The starting design is a nanobody of 118 residues, modelled against holo-[acyl-carrier-protein] synthase from Actinomycetota, the enzyme that loads acyl carrier protein with its phosphopantetheine arm. The target chain used here may be one domain of the full protein. Both chains are numbered sequentially from their first residue, so the nanobody positions do not follow an antibody numbering scheme.

Target sequence: MVIGVGVDVVDVERFRASLTRTPTMRDRIFTPAELDHVATKFDPVLSLAARFAAREAVMKAMGLGLGAFGFHDASVRIDDAGAPHLIISGQAATLAVERGIDTWHLSLAHDAGVATAMVVASGQP

Starting binder sequence: EVQLQESGGGLVQAGGSLRLSCAASGSFFSIIIGGWYRQAPGKQREVVAVILSDGAAAYVDSVKGRFTISRDNAKNTVYLQMNSLKPEDTAVYYCNVKAKGPGLSDEWGKGTLVTVSS

The two are predicted to dock like this:
Amino acid sequence: MVIGVGVDVVDVERFRASLTRTPTMRDRIFTPAELDHVATKFDPVLSLAARFAAREAVMKAMGLGLGAFGFHDASVRIDDAGAPHLIISGQAATLAVERGIDTWHLSLAHDAGVATAMVVASGQP
Amino acid sequence: EVQLQESGGGLVQAGGSLRLSCAASGSFFSIIIGGWYRQAPGKQREVVAVILSDGAAAYVDSVKGRFTISRDNAKNTVYLQMNSLKPEDTAVYYCNVKAKGPGLSDEWGKGTLVTVSS
């Protein structure tokens, strides 16, 4: 049963400028595993912007705003087939359980300078 | 700058259909994400359906199979086809559009009332 849907967009060049201006954001927002994964990409900022959008989309799927859980509580891993998956932990996991959420679906994309995330939160009543 | 005009709401009997439209105008190149949300009296606004630029869509279970979100990029319009309407679908329906122009915009419509009578 779909309990919530969240979507978000991030302007890639604005996000790049923010990371350049405040380099500590990289470690504050993204997990070491995420940073290691994107380091192999031609332009890591495209992937990082999508992963930031994913965090915002998770918050929206639960009806929450920024600050409801830590940035590392909602991270992205890529499976062997190249598909993105959410790793929900810490306070985010607690909030998900409270809402009956047991399954997450994630779509990531970037096109025309925009990174997009769509998150579907599902559970059983 | 993006402005949204919703239309298509009204009063309909249970089992009936309505089609909501959300026309975007202003300074933008493309709609990135379209969405429909609703707020029933005394409740929080909830997501109904969202659609991405490639047509991929997601729905909450309460409307899945009855409602269809779609978009017409040539008209910069997002639609919600609502079939098999139930009294519990009664709400003010809001369009949300995330659009790319000189920057990103995230705009909400004023809402259109849908009333489903038994």

In the starting model, the binder lies across strands of the target that present mostly hydrophobic side chains. Binder V47 and D61 (framework) and V50, L52 and A58 (CDR2) cover one end: V47, V50 and A58 rest on target V5, V50 also reaches V7, and V50, L52 and A58 meet M118. D61 sits against M1 and V2 and hydrogen-bonds to the backbone of V2. In CDR1, I32 contacts V9, while I33 contacts V7, V9 and T116. In CDR3, K100 forms a salt bridge with target D11 and lies against V114, L104 fills the space around V9, V10, D11 and V114, and K98 rests on V7 and V9 with its charge near that of target K60.

Structures and outcomes alike are computed, not measured: each effect comes from comparing how a structure prediction model rates the interface before and after a change. Whether any of these designs really binds is unknown. Below, "the template" means the best design so far, to which each new set of mutations is applied.

The first design combines I33S, Y59L and G103S. In the template, I33 (CDR1) contacts target V7, V9 and T116, Y59 (CDR2) only grazes V2 and V5, and G103 (CDR3) has no steady partner. Honestly, the I33S/Y59L/G103S mutant looks like a large step backward in predicted binding, and the template stays unchanged. The model does not place the three new side chains reliably, so there are no new contacts to interpret. One plausible contributor is I33S, which puts a small polar group where a hydrophobic one met valines, but the three mutations are not separated.

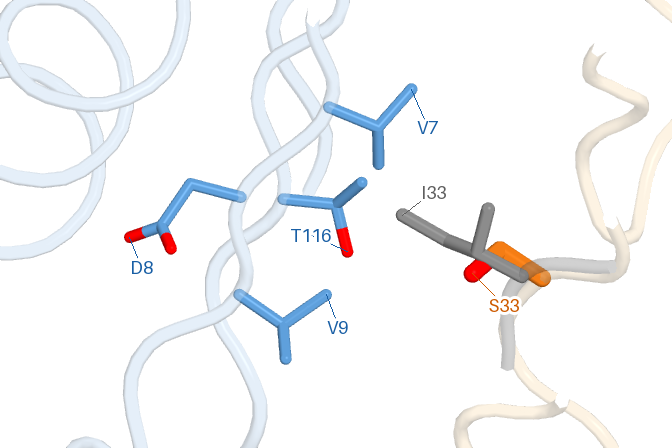
Close-up of I33S beside target V7, D8, V9 and T116, with the old side chain in gray, the new one in orange and the target's residues in blue. These views use one predicted model apiece and draw its polar contacts as dashes; a bond that most other predictions lack is treated as absent in the text.

The next design carries S30R in CDR1 and D54N in CDR2. Neither S30 nor D54 has a steady contact with the target in the template. Carrying S30R and D54N, the binder is probably a stronger binder than the template, by the model's estimate, and both mutations are carried forward. R30 now forms a salt bridge with target D111, N54 lightly touches A109, and the neighboring S53 settles against D111. The new pairing of opposite charges is a likely source of the gain, though D54N may contribute too.

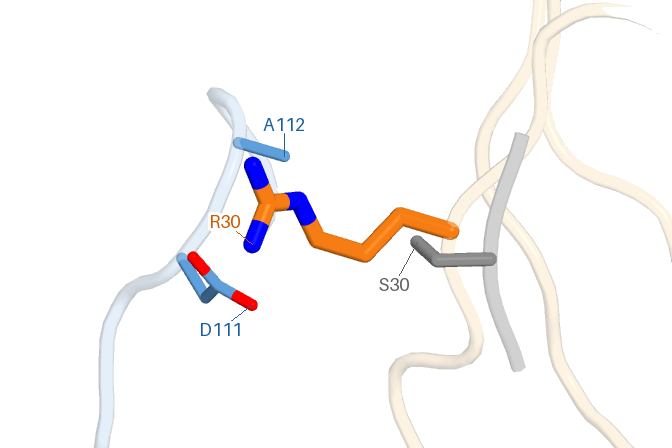
Close-up of S30R, with target D111 and A112 drawn.

R30N and S53N come next. R30 holds the salt bridge with target D111, and S53 (CDR2) lies against the same aspartate. For the R30N/S53N variant, the interface with the target is predicted to bind far worse, so the template keeps R30 and S53. N30 finds no steady partner, and N53 only brushes D111. Asparagine carries no charge and cannot replace the arginine's salt bridge, which probably accounts for part of the loss.

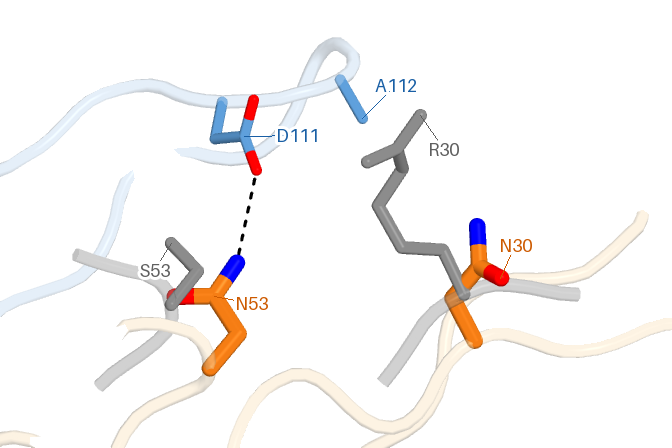
Close-up of R30N and S53N, with target D111 and A112 drawn.

The following design pairs V50M with A57Y, both in CDR2. V50 contacts target V7 and M118, while A57 just reaches M118. Status of V50M/A57Y: predicted affinity diminished versus the template, which is retained. M50 keeps V7 but loses M118, and Y57, despite its much larger side chain, still only skims M118. The longer methionine seems to fit this spot less well than valine, although the tyrosine could share the blame.

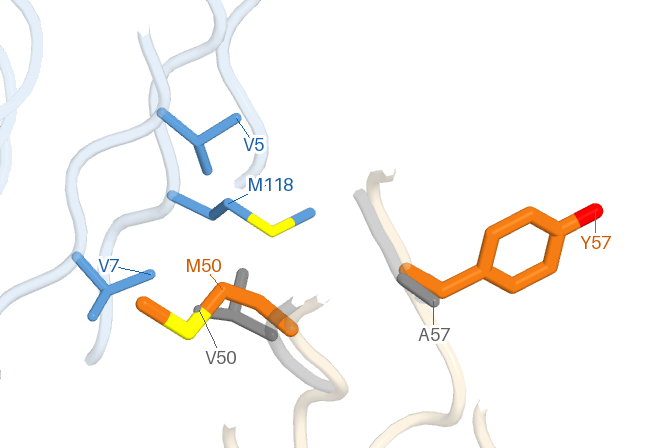
Close-up of V50M and A57Y, with target V5, V7 and M118 drawn.

L52F and L104I are tried together. L52 (CDR2) rests on target M118, and L104 (CDR3) is surrounded by V9, V10, D11 and V114. For the L52F/L104I variant, predicted affinity for the target relative to the template falls sharply, and neither mutation is kept. Neither new side chain has a dependable position in the model, so the contacts do not explain the result. The added bulk of phenylalanine is one possible cause.

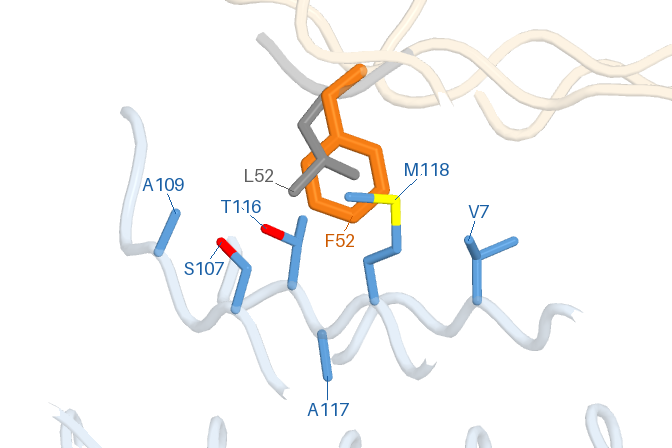
Close-up of L52F, with target V7, S107, A109, T116, A117 and M118 drawn.

A56Y, K100V and L104I form the next set. A56 (CDR2) barely reaches target M118, K100 (CDR3) pairs with D11 and lies against V114, and L104 has its contacts with V9, V10, D11 and V114. Honestly, the A56Y/K100V/L104I mutant looks like a big step backward in the predictions, and the template stands. Y56 gains a fuller contact with M118, and I104 keeps all four of its partners. V100, however, only grazes A112 and V114, and S53 loses D111. Valine has no charge to offer D11, so the missing salt bridge is a likely factor, though not an isolated one.

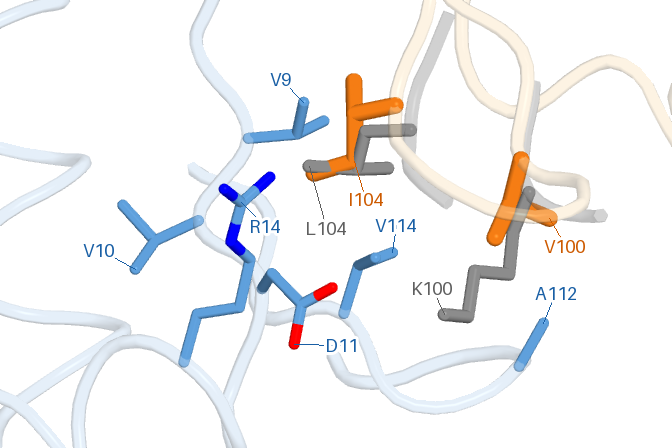
Close-up of K100V and L104I, with target V9, V10, D11, R14, A112 and V114 drawn.

Another triple follows: R30G, V50L and L104W. R30 is bridged to target D111, V50 contacts V7 and M118, and L104 sits among V9, V10, D11 and V114. Carrying R30G, V50L and L104W, the binder is probably a much weaker binder than the template, as modelled, and all three are dropped. None of the new side chains is confidently placed. Glycine has no side chain with which to pair with D111, which may contribute, but the effects of the larger residues at 50 and 104 cannot be told apart from it.

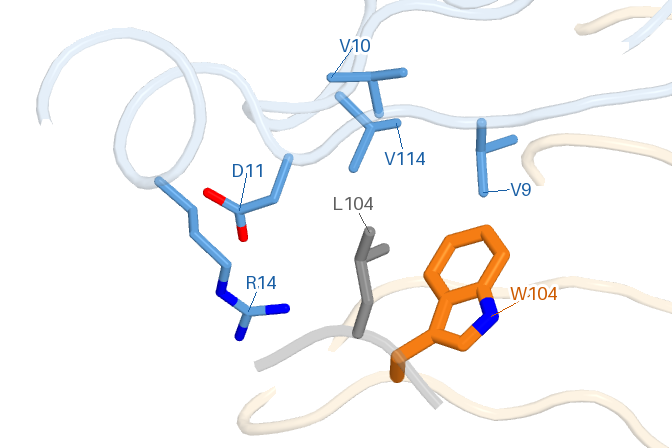
Close-up of L104W, with target V9, V10, D11, R14 and V114 drawn.

L52I is tested alone. L52 rests on target M118 in the template. For the L52I variant, the interface with the target is predicted to bind better, and I52 joins the template. I52 meets S107 and T116 as well as M118, at the cost of the contact between L104 and V10. Leucine and isoleucine are equally large and similarly hydrophobic, so the gain probably comes from the shape of the side chain. Because nothing else changes, it can be credited to this mutation.

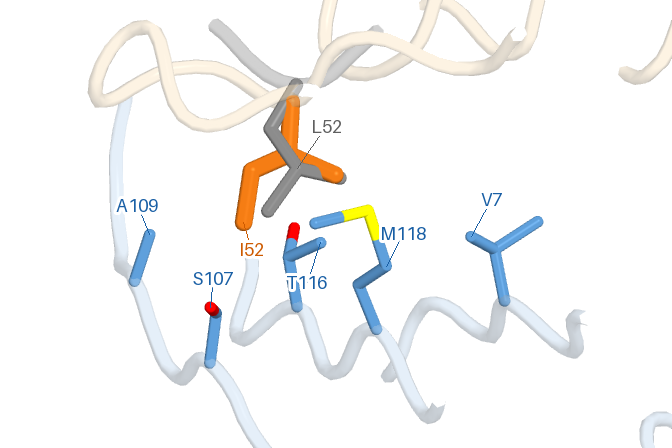
Close-up of L52I, with target V7, S107, A109, T116 and M118 drawn.

R30N is then combined with I33L, both in CDR1. R30 lies against target D111 and bridges to it, and I33 contacts V7, V9 and T116. Status of R30N/I33L: predicted affinity diminished versus the template, so R30 and I33 remain. N30 shifts its contact to A112, and L33 keeps the two valines but loses T116. The uncharged asparagine again gives up the attraction to D111, a probable part of the loss, with the leucine's share unknown.

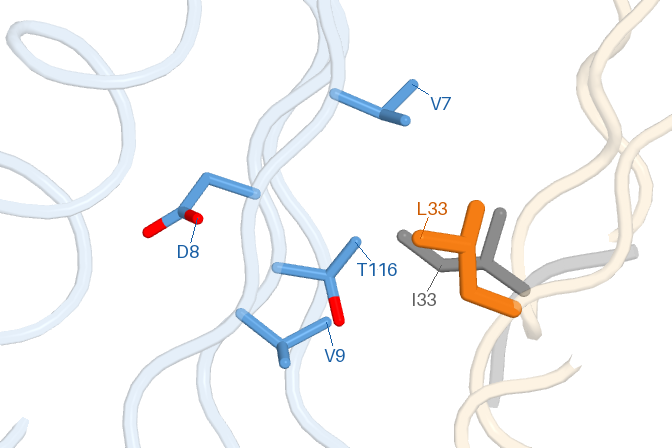
Close-up of I33L, with target V7, D8, V9 and T116 drawn.

I33L appears again, this time with K100N. I33 contacts target V7, V9 and T116, and K100 pairs with D11 while resting on V114. For the I33L/K100N variant, predicted affinity for the target relative to the template falls a long way, and both mutations are discarded. L33 again misses T116. N100 hydrogen-bonds to the backbone of A112 and stays against V114, and R30 also picks up A112, while I32 loses D111. The new hydrogen bond apparently does not make up for the lost charge pairing with D11.

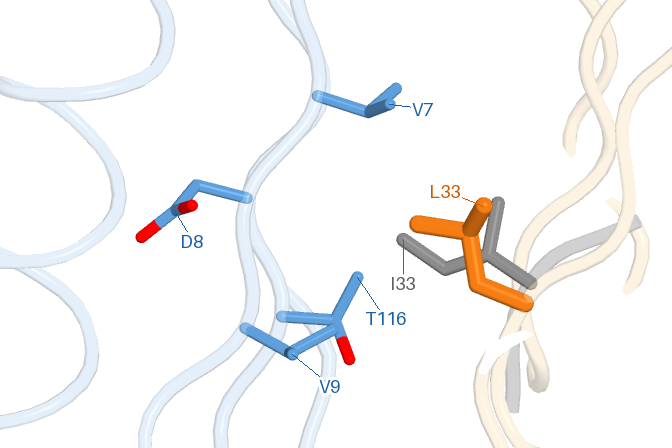
Close-up of I33L in the design that also carries K100N, with target V7, D8, V9 and T116 drawn.

I52S and Y59V, both in CDR2, come next. I52 contacts target S107, T116 and M118, and Y59 grazes V2. Honestly, the I52S/Y59V mutant looks like a step backward, and a large one by prediction, so I52 and Y59 stay. S52 merely touches M118, and V59 grazes V2 just as tyrosine did. Contacts also disappear elsewhere: I32 and S53 lose D111, and A58 loses M118. Serine is too small and polar to replace the isoleucine's hydrophobic contact, which probably explains much of the drop.

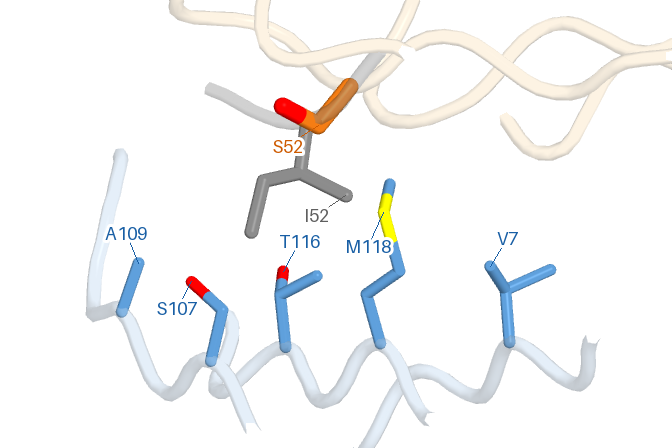
Close-up of I52S, with target V7, S107, A109, T116 and M118 drawn.

The next set is F29V and I32L in CDR1 with A58T in CDR2. F29 has no steady contact with the target, I32 touches D111 and V114, and A58 rests on V5 and M118. Carrying F29V, I32L and A58T, the binder is probably a stronger binder than the template, according to the model, and all three become part of it. V29 remains without a partner. L32 adds V9 to its contacts, and T58 adds V120, while V50 loses V7 and K98 no longer sits close to the like charge of K60. The broader contacts at 32 and 58 may help, but the three mutations are not separated.

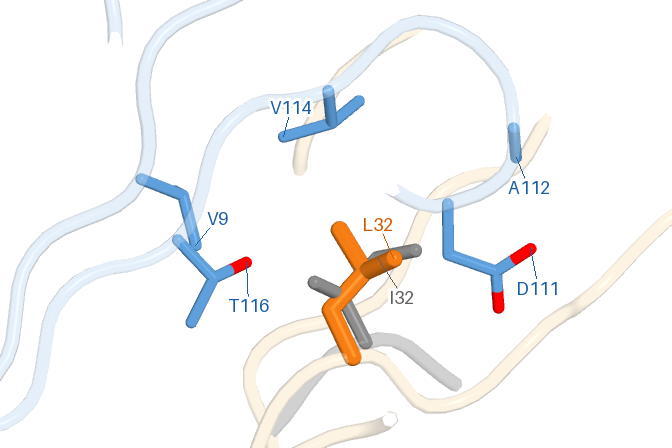
Close-up of I32L, with target V9, D111, A112, V114 and T116 drawn.

I33V is paired with T58A, which returns position 58 to its starting residue. I33 contacts target V7, V9 and T116, and T58 touches V5, M118 and V120. For the I33V/T58A variant, the interface with the target is predicted to bind better, and both mutations enter the template. Yet V33 contacts only V7, and A58 only M118. V50 gains V5, while K98 is again close to K60. The listed contacts shrink overall, so they do not explain the improvement.

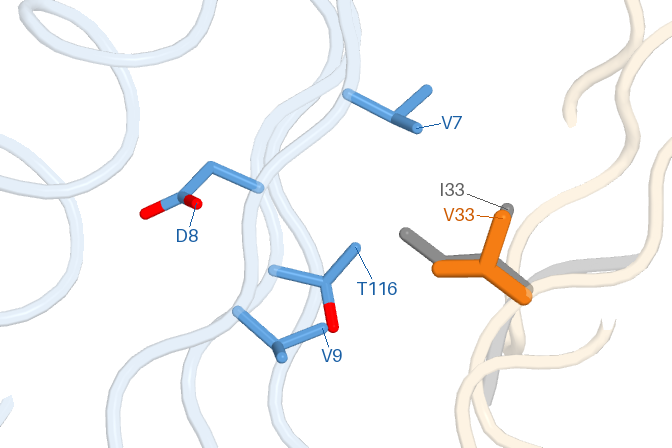
Close-up of I33V, with target V7, D8, V9 and T116 drawn.

R30N returns alongside I52F. R30 bridges to target D111, and I52 contacts S107, T116 and M118. Status of R30N/I52F: predicted affinity strongly diminished versus the template, which is kept. The model gives no trustworthy position for either new residue. Loss of the arginine's charge and the size of the phenylalanine are both plausible causes, and this design cannot divide the blame.

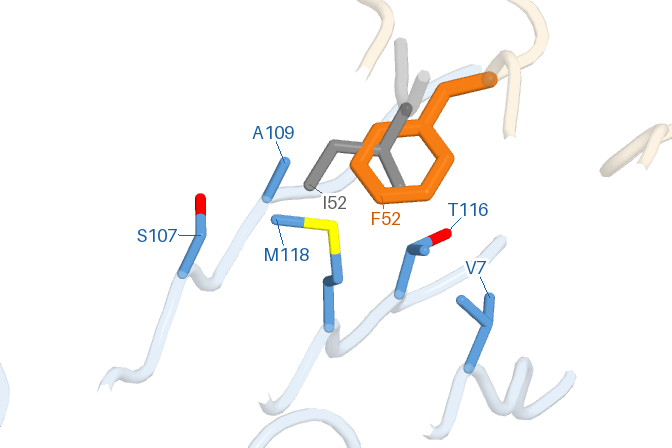
Close-up of I52F, with target V7, S107, A109, T116 and M118 drawn.

L32S, Y59S and K98Q are made together. L32 contacts target D111 and V114, Y59 brushes V2, and K98 (CDR3) lies along V7 and V9 with its charge near K60. For the L32S/Y59S/K98Q variant, predicted affinity for the target relative to the template falls steeply, and the template is unchanged. The new side chains cannot be placed with confidence. Removing the like charge near K60 does not rescue the design, and the swap of a hydrophobic leucine for a polar serine may be part of the problem.

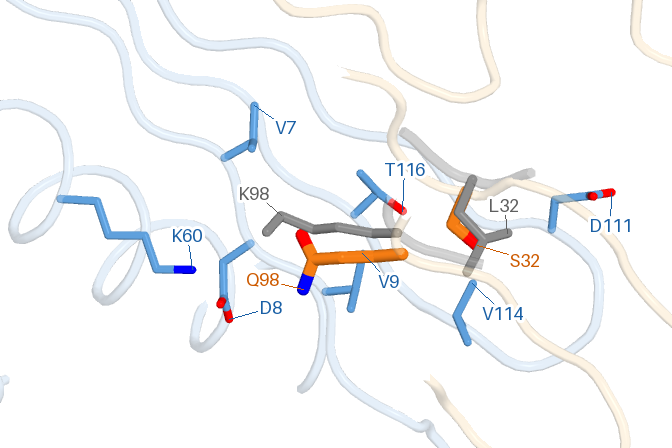
Close-up of L32S and K98Q, with target V7, D8, V9, K60, D111, V114 and T116 drawn.

V33T, Y59A and L104T make up another set. V33 contacts target V7, Y59 grazes V2, and L104 meets V9, D11 and V114. Honestly, the V33T/Y59A/L104T mutant looks like a marked step backward on the computed interface, and none of it is adopted. T33 lightly touches V7, V9 and T116, A59 still grazes V2, and T104 retains only V9. L32 and S53 lose D111, and N54 loses a hydrogen bond to the backbone of L108. Threonine is smaller and more polar than leucine, so the weaker packing at 104 is a likely contributor.

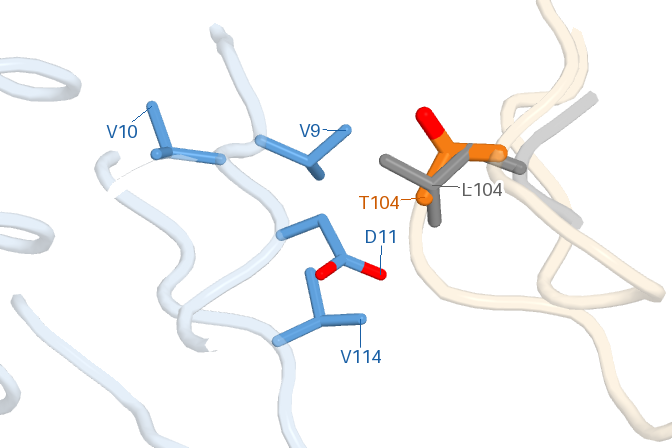
Close-up of L104T, with target V9, V10, D11 and V114 drawn.

The best design overall is therefore the template that emerged from I33V/T58A. It differs from the start by F29V, S30R, I32L, I33V, L52I and D54N, and it is predicted to be far better than the starting design, with a confidently modelled interface.

Final binder sequence: EVQLQESGGGLVQAGGSLRLSCAASGSFVRILVGGWYRQAPGKQREVVAVIISNGAAAYVDSVKGRFTISRDNAKNTVYLQMNSLKPEDTAVYYCNVKAKGPGLSDEWGKGTLVTVSS

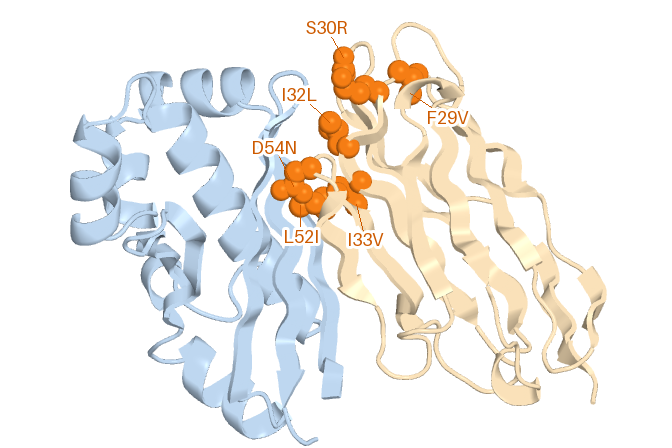
The whole final complex, with the target in pale blue, the binder in pale orange and the side chains that differ from the start shown as orange spheres.

Taken together, the predictions favor a binder that matches a hydrophobic strand surface and also answers its two aspartates. Position 30 calls for a positive charge opposite target D111: every design that replaces R30 with asparagine or glycine is predicted to be worse, though always with another mutation present. Position 100 likewise favors lysine, facing D11; valine and asparagine both appear only in designs that fall far behind.

Between these charges, the binder needs well-shaped hydrophobic side chains. The clearest case is position 52, where isoleucine beats leucine in a direct comparison, while serine and phenylalanine occur only in much weaker predicted designs. Leucine at 32 and valine at 33 belong to the best design, but each arrived with other mutations. Serine at either position, and threonine or leucine at 33, appear only in losing combinations. Valine at 50 is favored over methionine and leucine with similar caution. Leucine at 104 is the safest choice, although isoleucine can keep the same contacts, so its two poor results may owe more to its companions.

Some positions teach less. Alanine and threonine at 58 both occur in improved designs. Y59 barely touches the target, yet all four of its replacements sit in losing sets, so its role is unresolved. K98 lies near the like charge of K60, but the one attempt to neutralize it came with two other changes. V47, against V5, and D61, hydrogen-bonded to the backbone of V2, are never varied; keeping them is prudent, not proven.

What to avoid, on this evidence, is giving up the positive charges that face D11 and D111, placing small polar side chains against the valines and M118, and forcing an aromatic ring into position 52.